# Side-chain replacements in a minibinder for a prefoldin alpha-like protein

A tyrosine, with its broad ring and hydrogen-bonding hydroxyl, lay at the middle of the helical site on the target, a prefoldin alpha-like protein from Fungi incertae sedis. All structures and binding outcomes here were predicted by computer rather than measured.

Target sequence: MNKEIEEQILKYEKFVNDTLKPKLKNELDLRDKIYDEISEYSKLDTKIEFIKENNLKKLRTKVDLGSNFYVNAEVTDTEYIFMNIGYGFHAQLKLDEAQKYIEKKNKLLEKKAEKHSEEIAKIKSHIKLVLDTIQQILELNQEEQ

Starting binder sequence: LDEDDALAARDERKEAEDEALFAAGGNTPKMRRKFKLLKTLYGNLRGLDALLKATPKGDKDSRDVIRGIMQLIREIVASIRRRFRRDAAEAAAS

Structure prediction before any mutation:
């Protein structure tokens, strides 16, 4: 086998493993975080819809204090909700306002996720090109044996 | 010409040289296999050059990835071209 070609194949494999695959993983992880955030907003929207559709004026829940210690709590005002809007701030919103915020936020998050999906597709295309090239070179070397 | 354009122009000149050598070299089985692979690699370089030109100059990371792949392909092209020229010389001597 030609040692020059073997060295070039190793350099190609190193480029895939050290540059392309880590970039792909990072983009996948960033997109997954966005999908997780969309999922959390969608869960909140469902809870708000349940409160609205059932005309709930009070909520009862258990609050975990840690160390297997729980207390019962009652929420006596369901007209407003505090939403985490970033940077440690919360906004007090009416339920309809909160759902409109969620809808707008999820649309923006979906656009951000789509940008990562486009980058993922490009990186996958680059990996495929490099691996297909390696395979063609290996086949040529076999035929010249 | 910037450096990327200069390299692309060199790729085109190398492709033209290889086409002329293939036409002159008698179309042997060894030369056909190498020439087919060279044409594929030159096509890949043209596609990547177009992609590089379509990628915003501010996106240095994406551009550097494209350049890295193009450089890897150019190194393989150089290796295959050396073998291709050897085959042509052998065909002319027989």

That tyrosine, Tyr12, shared the target surface with nonpolar Phe15, Leu129, Val130, Ile137 and Leu140, and with charged Glu4, Lys11, Glu143 and Glu144. The 94-residue binder met them with its second and third helices. Each mutant was made from, and compared with, the working design, meaning the best sequence up to that point.

## V65L

Replacing Val65 in binder helix 3 with leucine weakened the modelled interaction. Valine had rested against target Lys23, and leucine also reached Phe15 and Leu20, but binder Ile69 lost its contact with target Val130. The added bulk may have disturbed neighbouring packing.

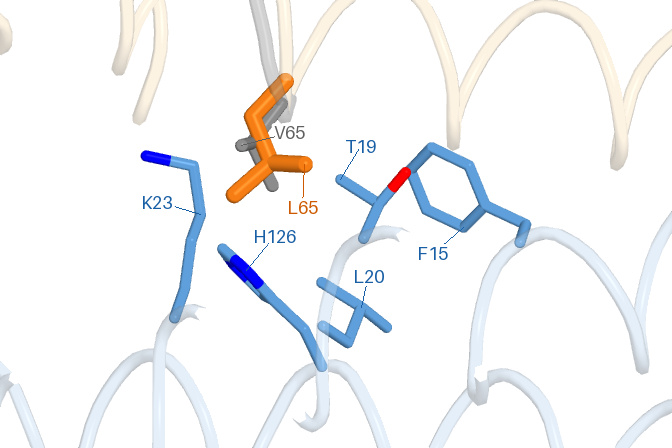
V65L, with the old side chain gray, the new one orange, and target residues including Phe15, Leu20 and Lys23 blue. Dashes in these pictures mark polar contacts in a single prediction; the text follows the consensus of the predictions, so the two can differ.

## L37I

L37I, in helix 2, was predicted to diminish binding. Leucine had lain against target Gln136, whereas the mutant could not be placed reliably. Isoleucine branches closer to the backbone, which may have suited this helical position less well.

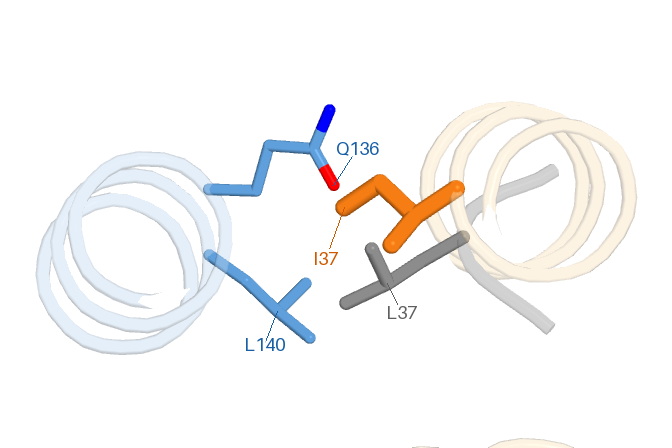
L37I beside target Gln136 and Leu140.

## E75Y

Tyrosine in place of Glu75 on helix 3 was predicted to be very harmful. Glutamate had formed a salt bridge with target Lys11 and a backbone hydrogen bond with Gln8. The mutant's contacts were uncertain, but losing the charge pair was a likely cost.

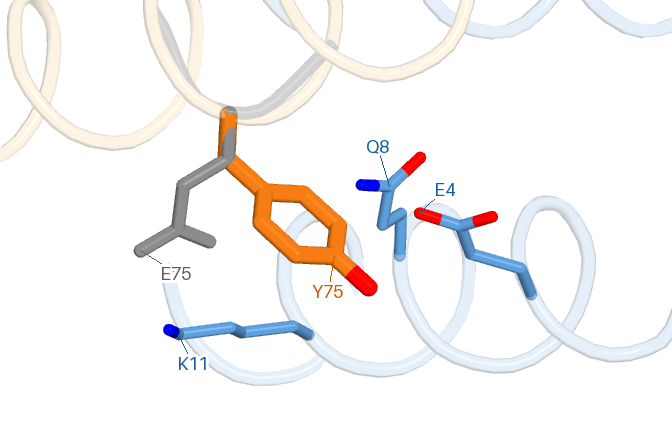
E75Y laid onto the working design's pose, near target Glu4, Gln8 and Lys11.

## R83N

The modelled interaction got weaker with R83N in helix 3. Arginine had paired with target Glu144, a salt bridge that short, neutral asparagine cannot make. This probably contributed, although no dependable bound arrangement emerged.

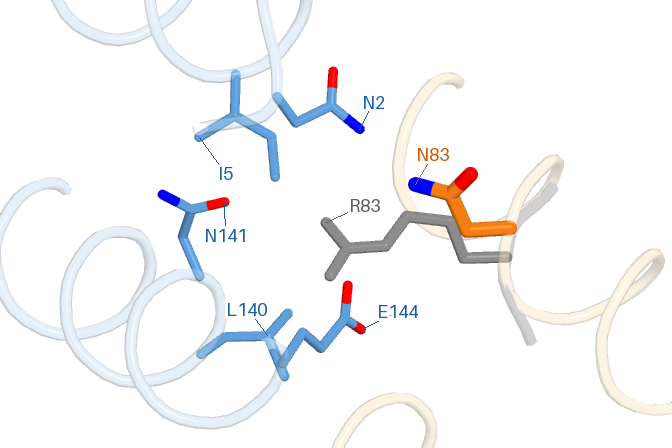
R83N with target Asn2, Ile5, Asn141 and Glu144.

## R33E

Reversing the charge of Arg33 in helix 2 was predicted to diminish binding sharply. Arginine had both packed and formed a salt bridge with target Glu143. The mutant's placement was unresolved, plausibly because repulsion had replaced attraction.

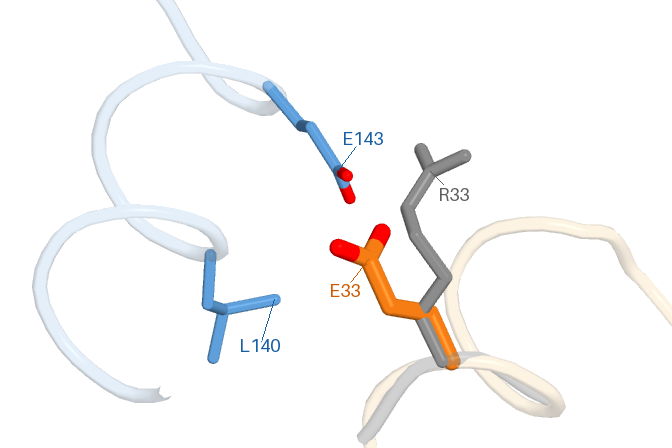
R33E overlaid on the working design's pose, by target Leu140 and Glu143.

## E75H

With histidine at binder position 75, the modelled interaction became much weaker. Its contacts could not be assigned, but histidine is mostly neutral and presumably could not stand in for glutamate opposite target Lys11.

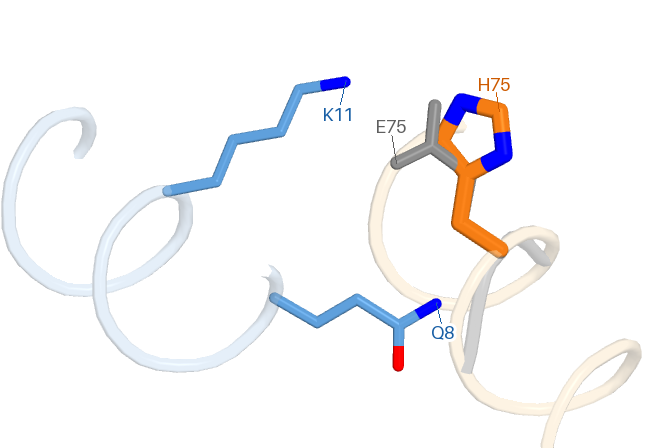
E75H superimposed on the working design's pose, with target Gln8 and Lys11.

## K34H

K34H, in helix 2, was predicted to be harmful. Lysine had leaned on target Leu140 while pairing its charge with Glu144. Histidine, whose position remained uncertain, probably lacked the reach and charge to do both.

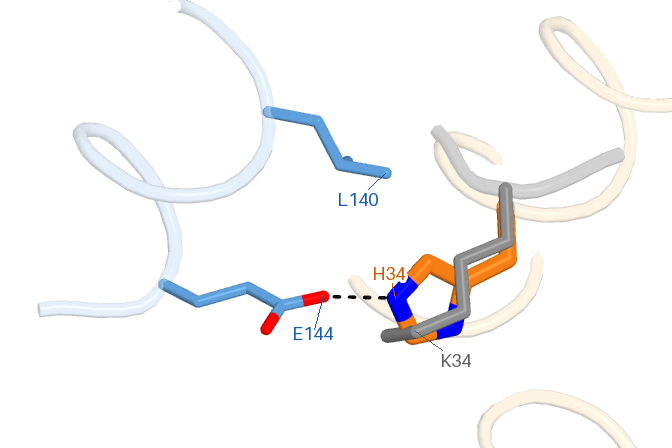
K34H next to target Leu140 and Glu144.

## L41D

Predicted binding fell steeply when aspartate replaced Leu41 in helix 2. Leucine had only grazed target Thr133, so direct contacts did not explain the loss, and the mutant gave no trustworthy complex. A charge in partly buried surroundings, or aspartate's poor fit to helices, may have been responsible.

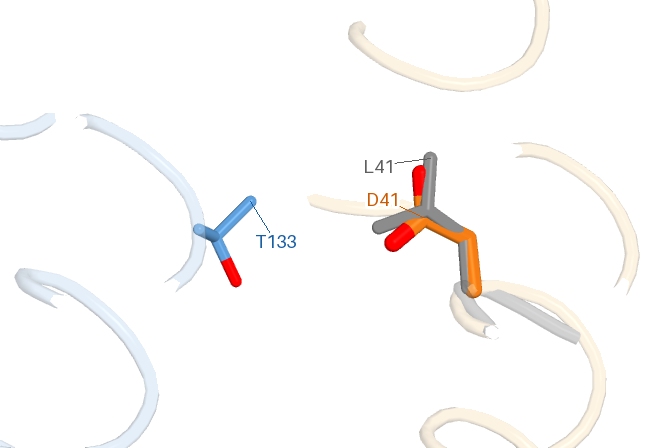
L41D laid onto the working design's pose, near target Thr133.

## I73R

Arginine for Ile73 in helix 3 greatly weakened the modelled interaction. Isoleucine had shared a backbone hydrogen bond with target Tyr12; arginine's contacts were unclear. A long, charged side chain was probably hard to accommodate in this largely nonpolar region.

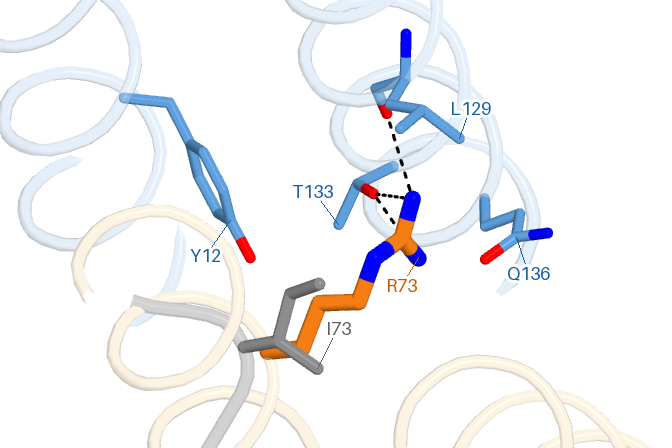
I73R among target Tyr12, Leu129, Thr133 and Gln136.

## R33Y

R33Y was predicted to be strongly harmful. Binder Arg33's salt bridge with target Glu143 was no longer possible, and no reliable arrangement appeared. Since a neutral ring also fared badly, the earlier glutamate result probably reflected lost attraction as well as any repulsion.

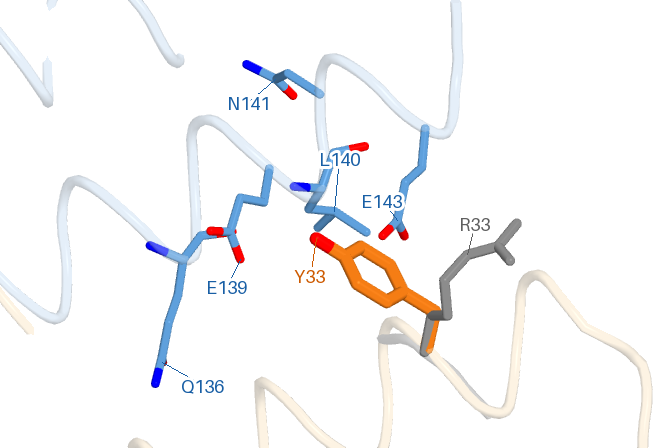
R33Y overlaid on the working design's pose, near target Glu139, Leu140 and Glu143.

## I69W

The modelled interaction was far weaker with tryptophan at position 69 of helix 3. Isoleucine had nestled among target Phe15, His126 and Val130. The mutant could not be positioned with confidence, and the indole ring was likely too large for that space.

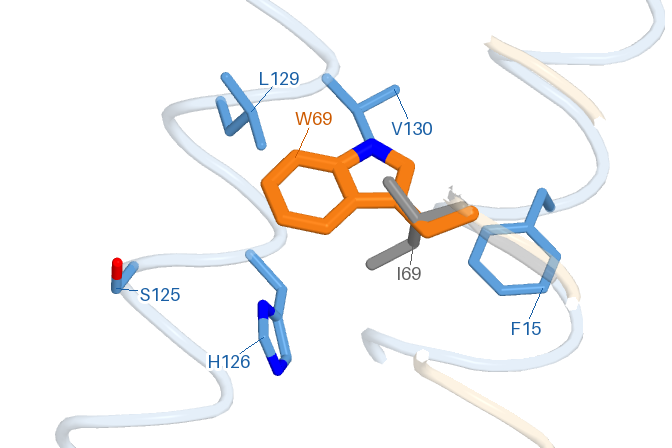
I69W superimposed on the working design's pose, among target Phe15, His126, Leu129 and Val130.

## I76Q

Exchanging Ile76 of helix 3 for glutamine was predicted to diminish binding. Isoleucine had fitted against target Gln8, Tyr12 and Ile137. The new contacts were uncertain, but a polar amide would be expected to match that greasy patch poorly.

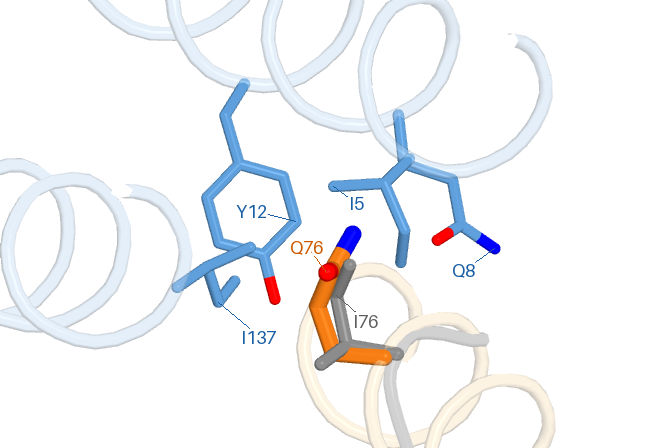
I76Q laid onto the working design's pose, with target Gln8, Tyr12 and Ile137.

## E75R

A large drop in predicted binding followed E75R. It put a positive charge where the binder had paired with target Lys11, and left the complex poorly defined. Together with tyrosine and histidine, it suggested that glutamate's negative charge mattered here.

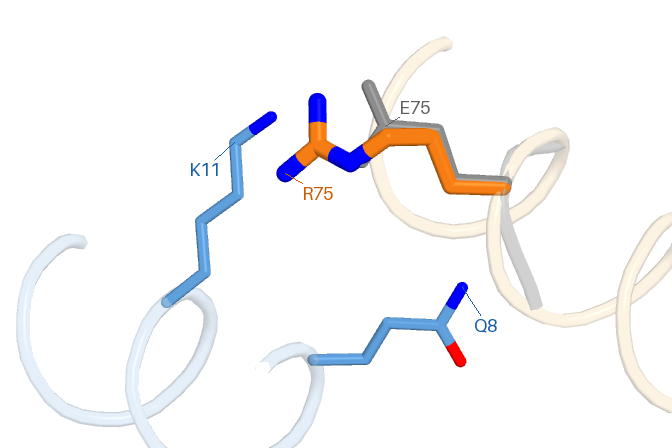
E75R overlaid on the working design's pose, beside target Gln8 and Lys11.

## L72Y

Tyrosine for Leu72 in helix 3 was predicted to be highly harmful. Leucine had sat against target Lys11, Tyr12 and Phe15, with a backbone hydrogen bond to Tyr12. No convincing placement was found for the mutant, perhaps because the rigid ring crowded these neighbours.

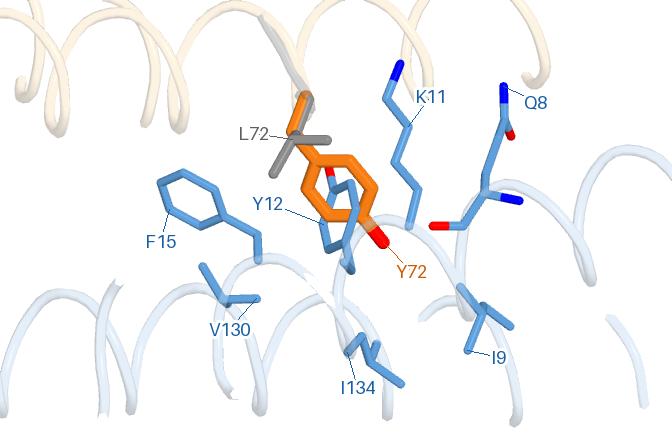
L72Y superimposed on the working design's pose, among target Lys11, Tyr12, Phe15 and Val130.

## S79N

S79N, in helix 3, was predicted to boost binding greatly. Serine had only brushed target Glu4, Ile5 and Gln8, while asparagine hydrogen-bonded to Glu4 and packed against Ile5. Its extra length apparently closed a gap. This mutant replaced the starting sequence as the working design.

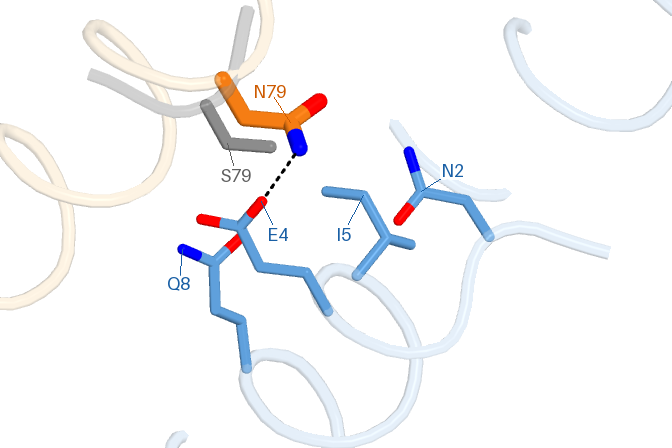
S79N with target Asn2, Glu4, Ile5 and Gln8.

## I73H

The modelled interaction got stronger with I73H. Histidine kept the backbone hydrogen bond with target Tyr12 and added packing and further hydrogen bonding to that residue. Elsewhere, binder Leu37 gained contact with target Ile137 and Leu140, while binder Arg83 lost a hydrogen bond to target Asn141. A compact, mostly neutral ring seemed to suit the tyrosine where arginine had not. I73H joined S79N in the working design.

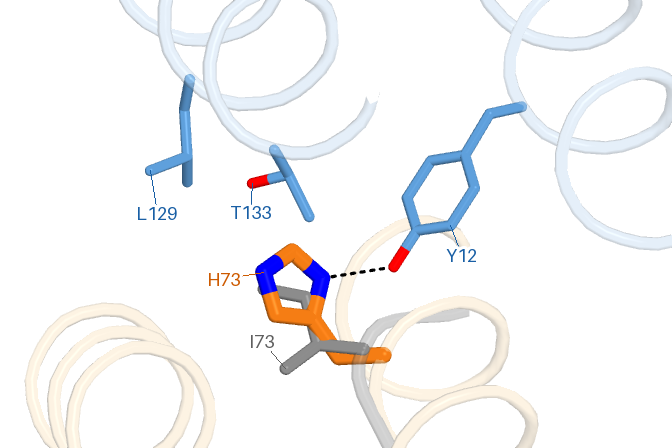
I73H beside target Tyr12, Leu129 and Thr133.

## V65I

V65I was predicted to be harmless, with no clear benefit. Binder Val65 by now touched target Phe15, Lys23 and His126, and isoleucine added Leu20. Binder His73 also reached target Leu129, and binder Arg83 regained its hydrogen bond to Asn141. The contacts did not explain why these additions brought no gain. Valine stayed.

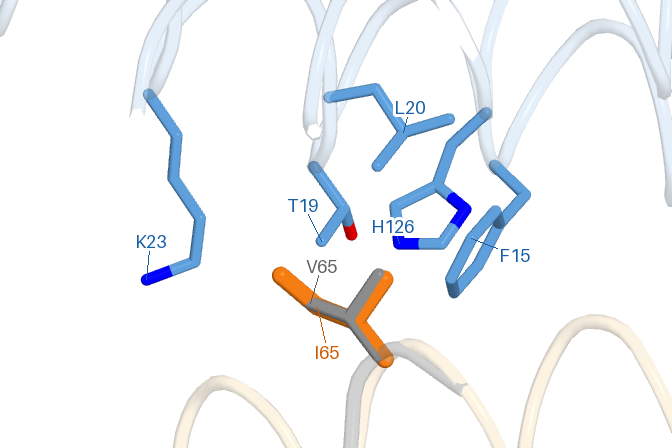
V65I among target Phe15, Leu20, Lys23 and His126.

## N79I

Isoleucine in place of binder Asn79 was predicted to be helpful, and was kept. It packed against target Glu4, giving up the hydrogen bond to that residue and the contact with Ile5. Binder Leu72 gained a backbone hydrogen bond with target Gln8, binder Glu75 exchanged its backbone bond with Gln8 for a side-chain one, and binder His73 reached target Thr133. Filling space beyond serine's reach may have mattered more than polarity, and isoleucine may also have supported the helix better than asparagine.

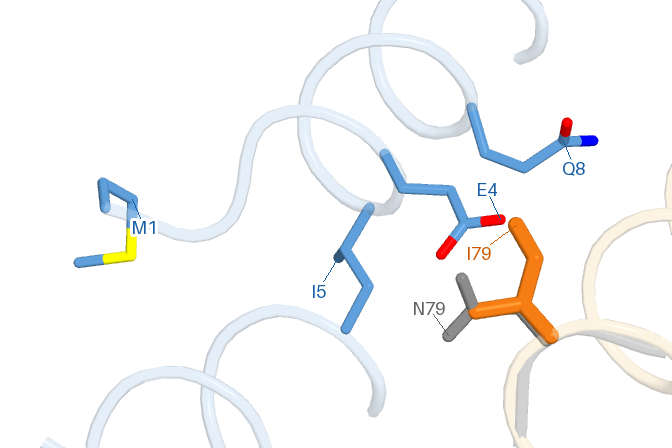
N79I with target Met1, Glu4, Ile5 and Gln8.

## I73H/S79I

The best design overall differed from the start by I73H/S79I. Its modelled interaction was far stronger, and its interface was predicted with confidence.

Final binder sequence: LDEDDALAARDERKEAEDEALFAAGGNTPKMRRKFKLLKTLYGNLRGLDALLKATPKGDKDSRDVIRGIMQLHREIVAIIRRRFRRDAAEAAAS

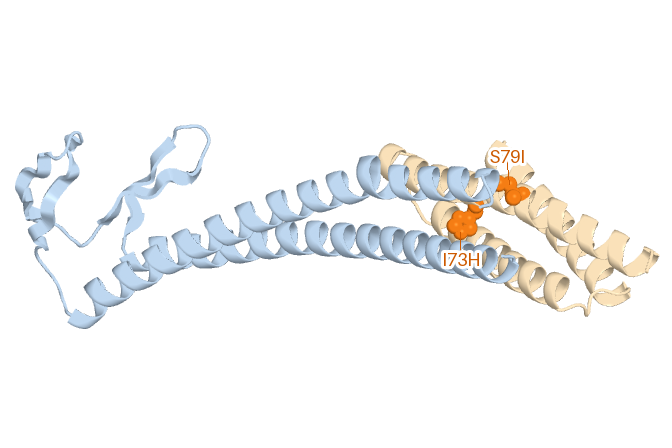
The whole final complex, with the target pale blue, the binder pale orange and the I73H/S79I side chains as orange spheres.

## What the predictions favored for this target

At the centre, the predictions favored medium-sized aliphatic side chains on binder helix 3: Ile69, Leu72 and Ile76, together covering target Tyr12, Phe15, Val130 and Ile137. Histidine at binder position 73 offered Tyr12 both packing and hydrogen bonding. Position 79 did better with something larger than serine, with isoleucine the best of those tried, while position 65 accepted valine or isoleucine. On helix 2, leucine was preferred at positions 37 and 41.

Around that core, the predictions favored complementary charges: binder Glu75 opposite target Lys11, Arg33 opposite Glu143, and Lys34 opposite Glu144. Arginine was also preferred to asparagine at position 83, although its salt-bridge partner shifted from target Glu144 at the start to Glu4 in the final design.

The replacements to avoid were those that removed or reversed these charges, put bulky aromatic rings at 69 or 72, or introduced aspartate at 41, arginine at 73 or glutamine at 76. Touching more target residues did not by itself improve predicted binding; matching local size, shape and charge appeared to count for more.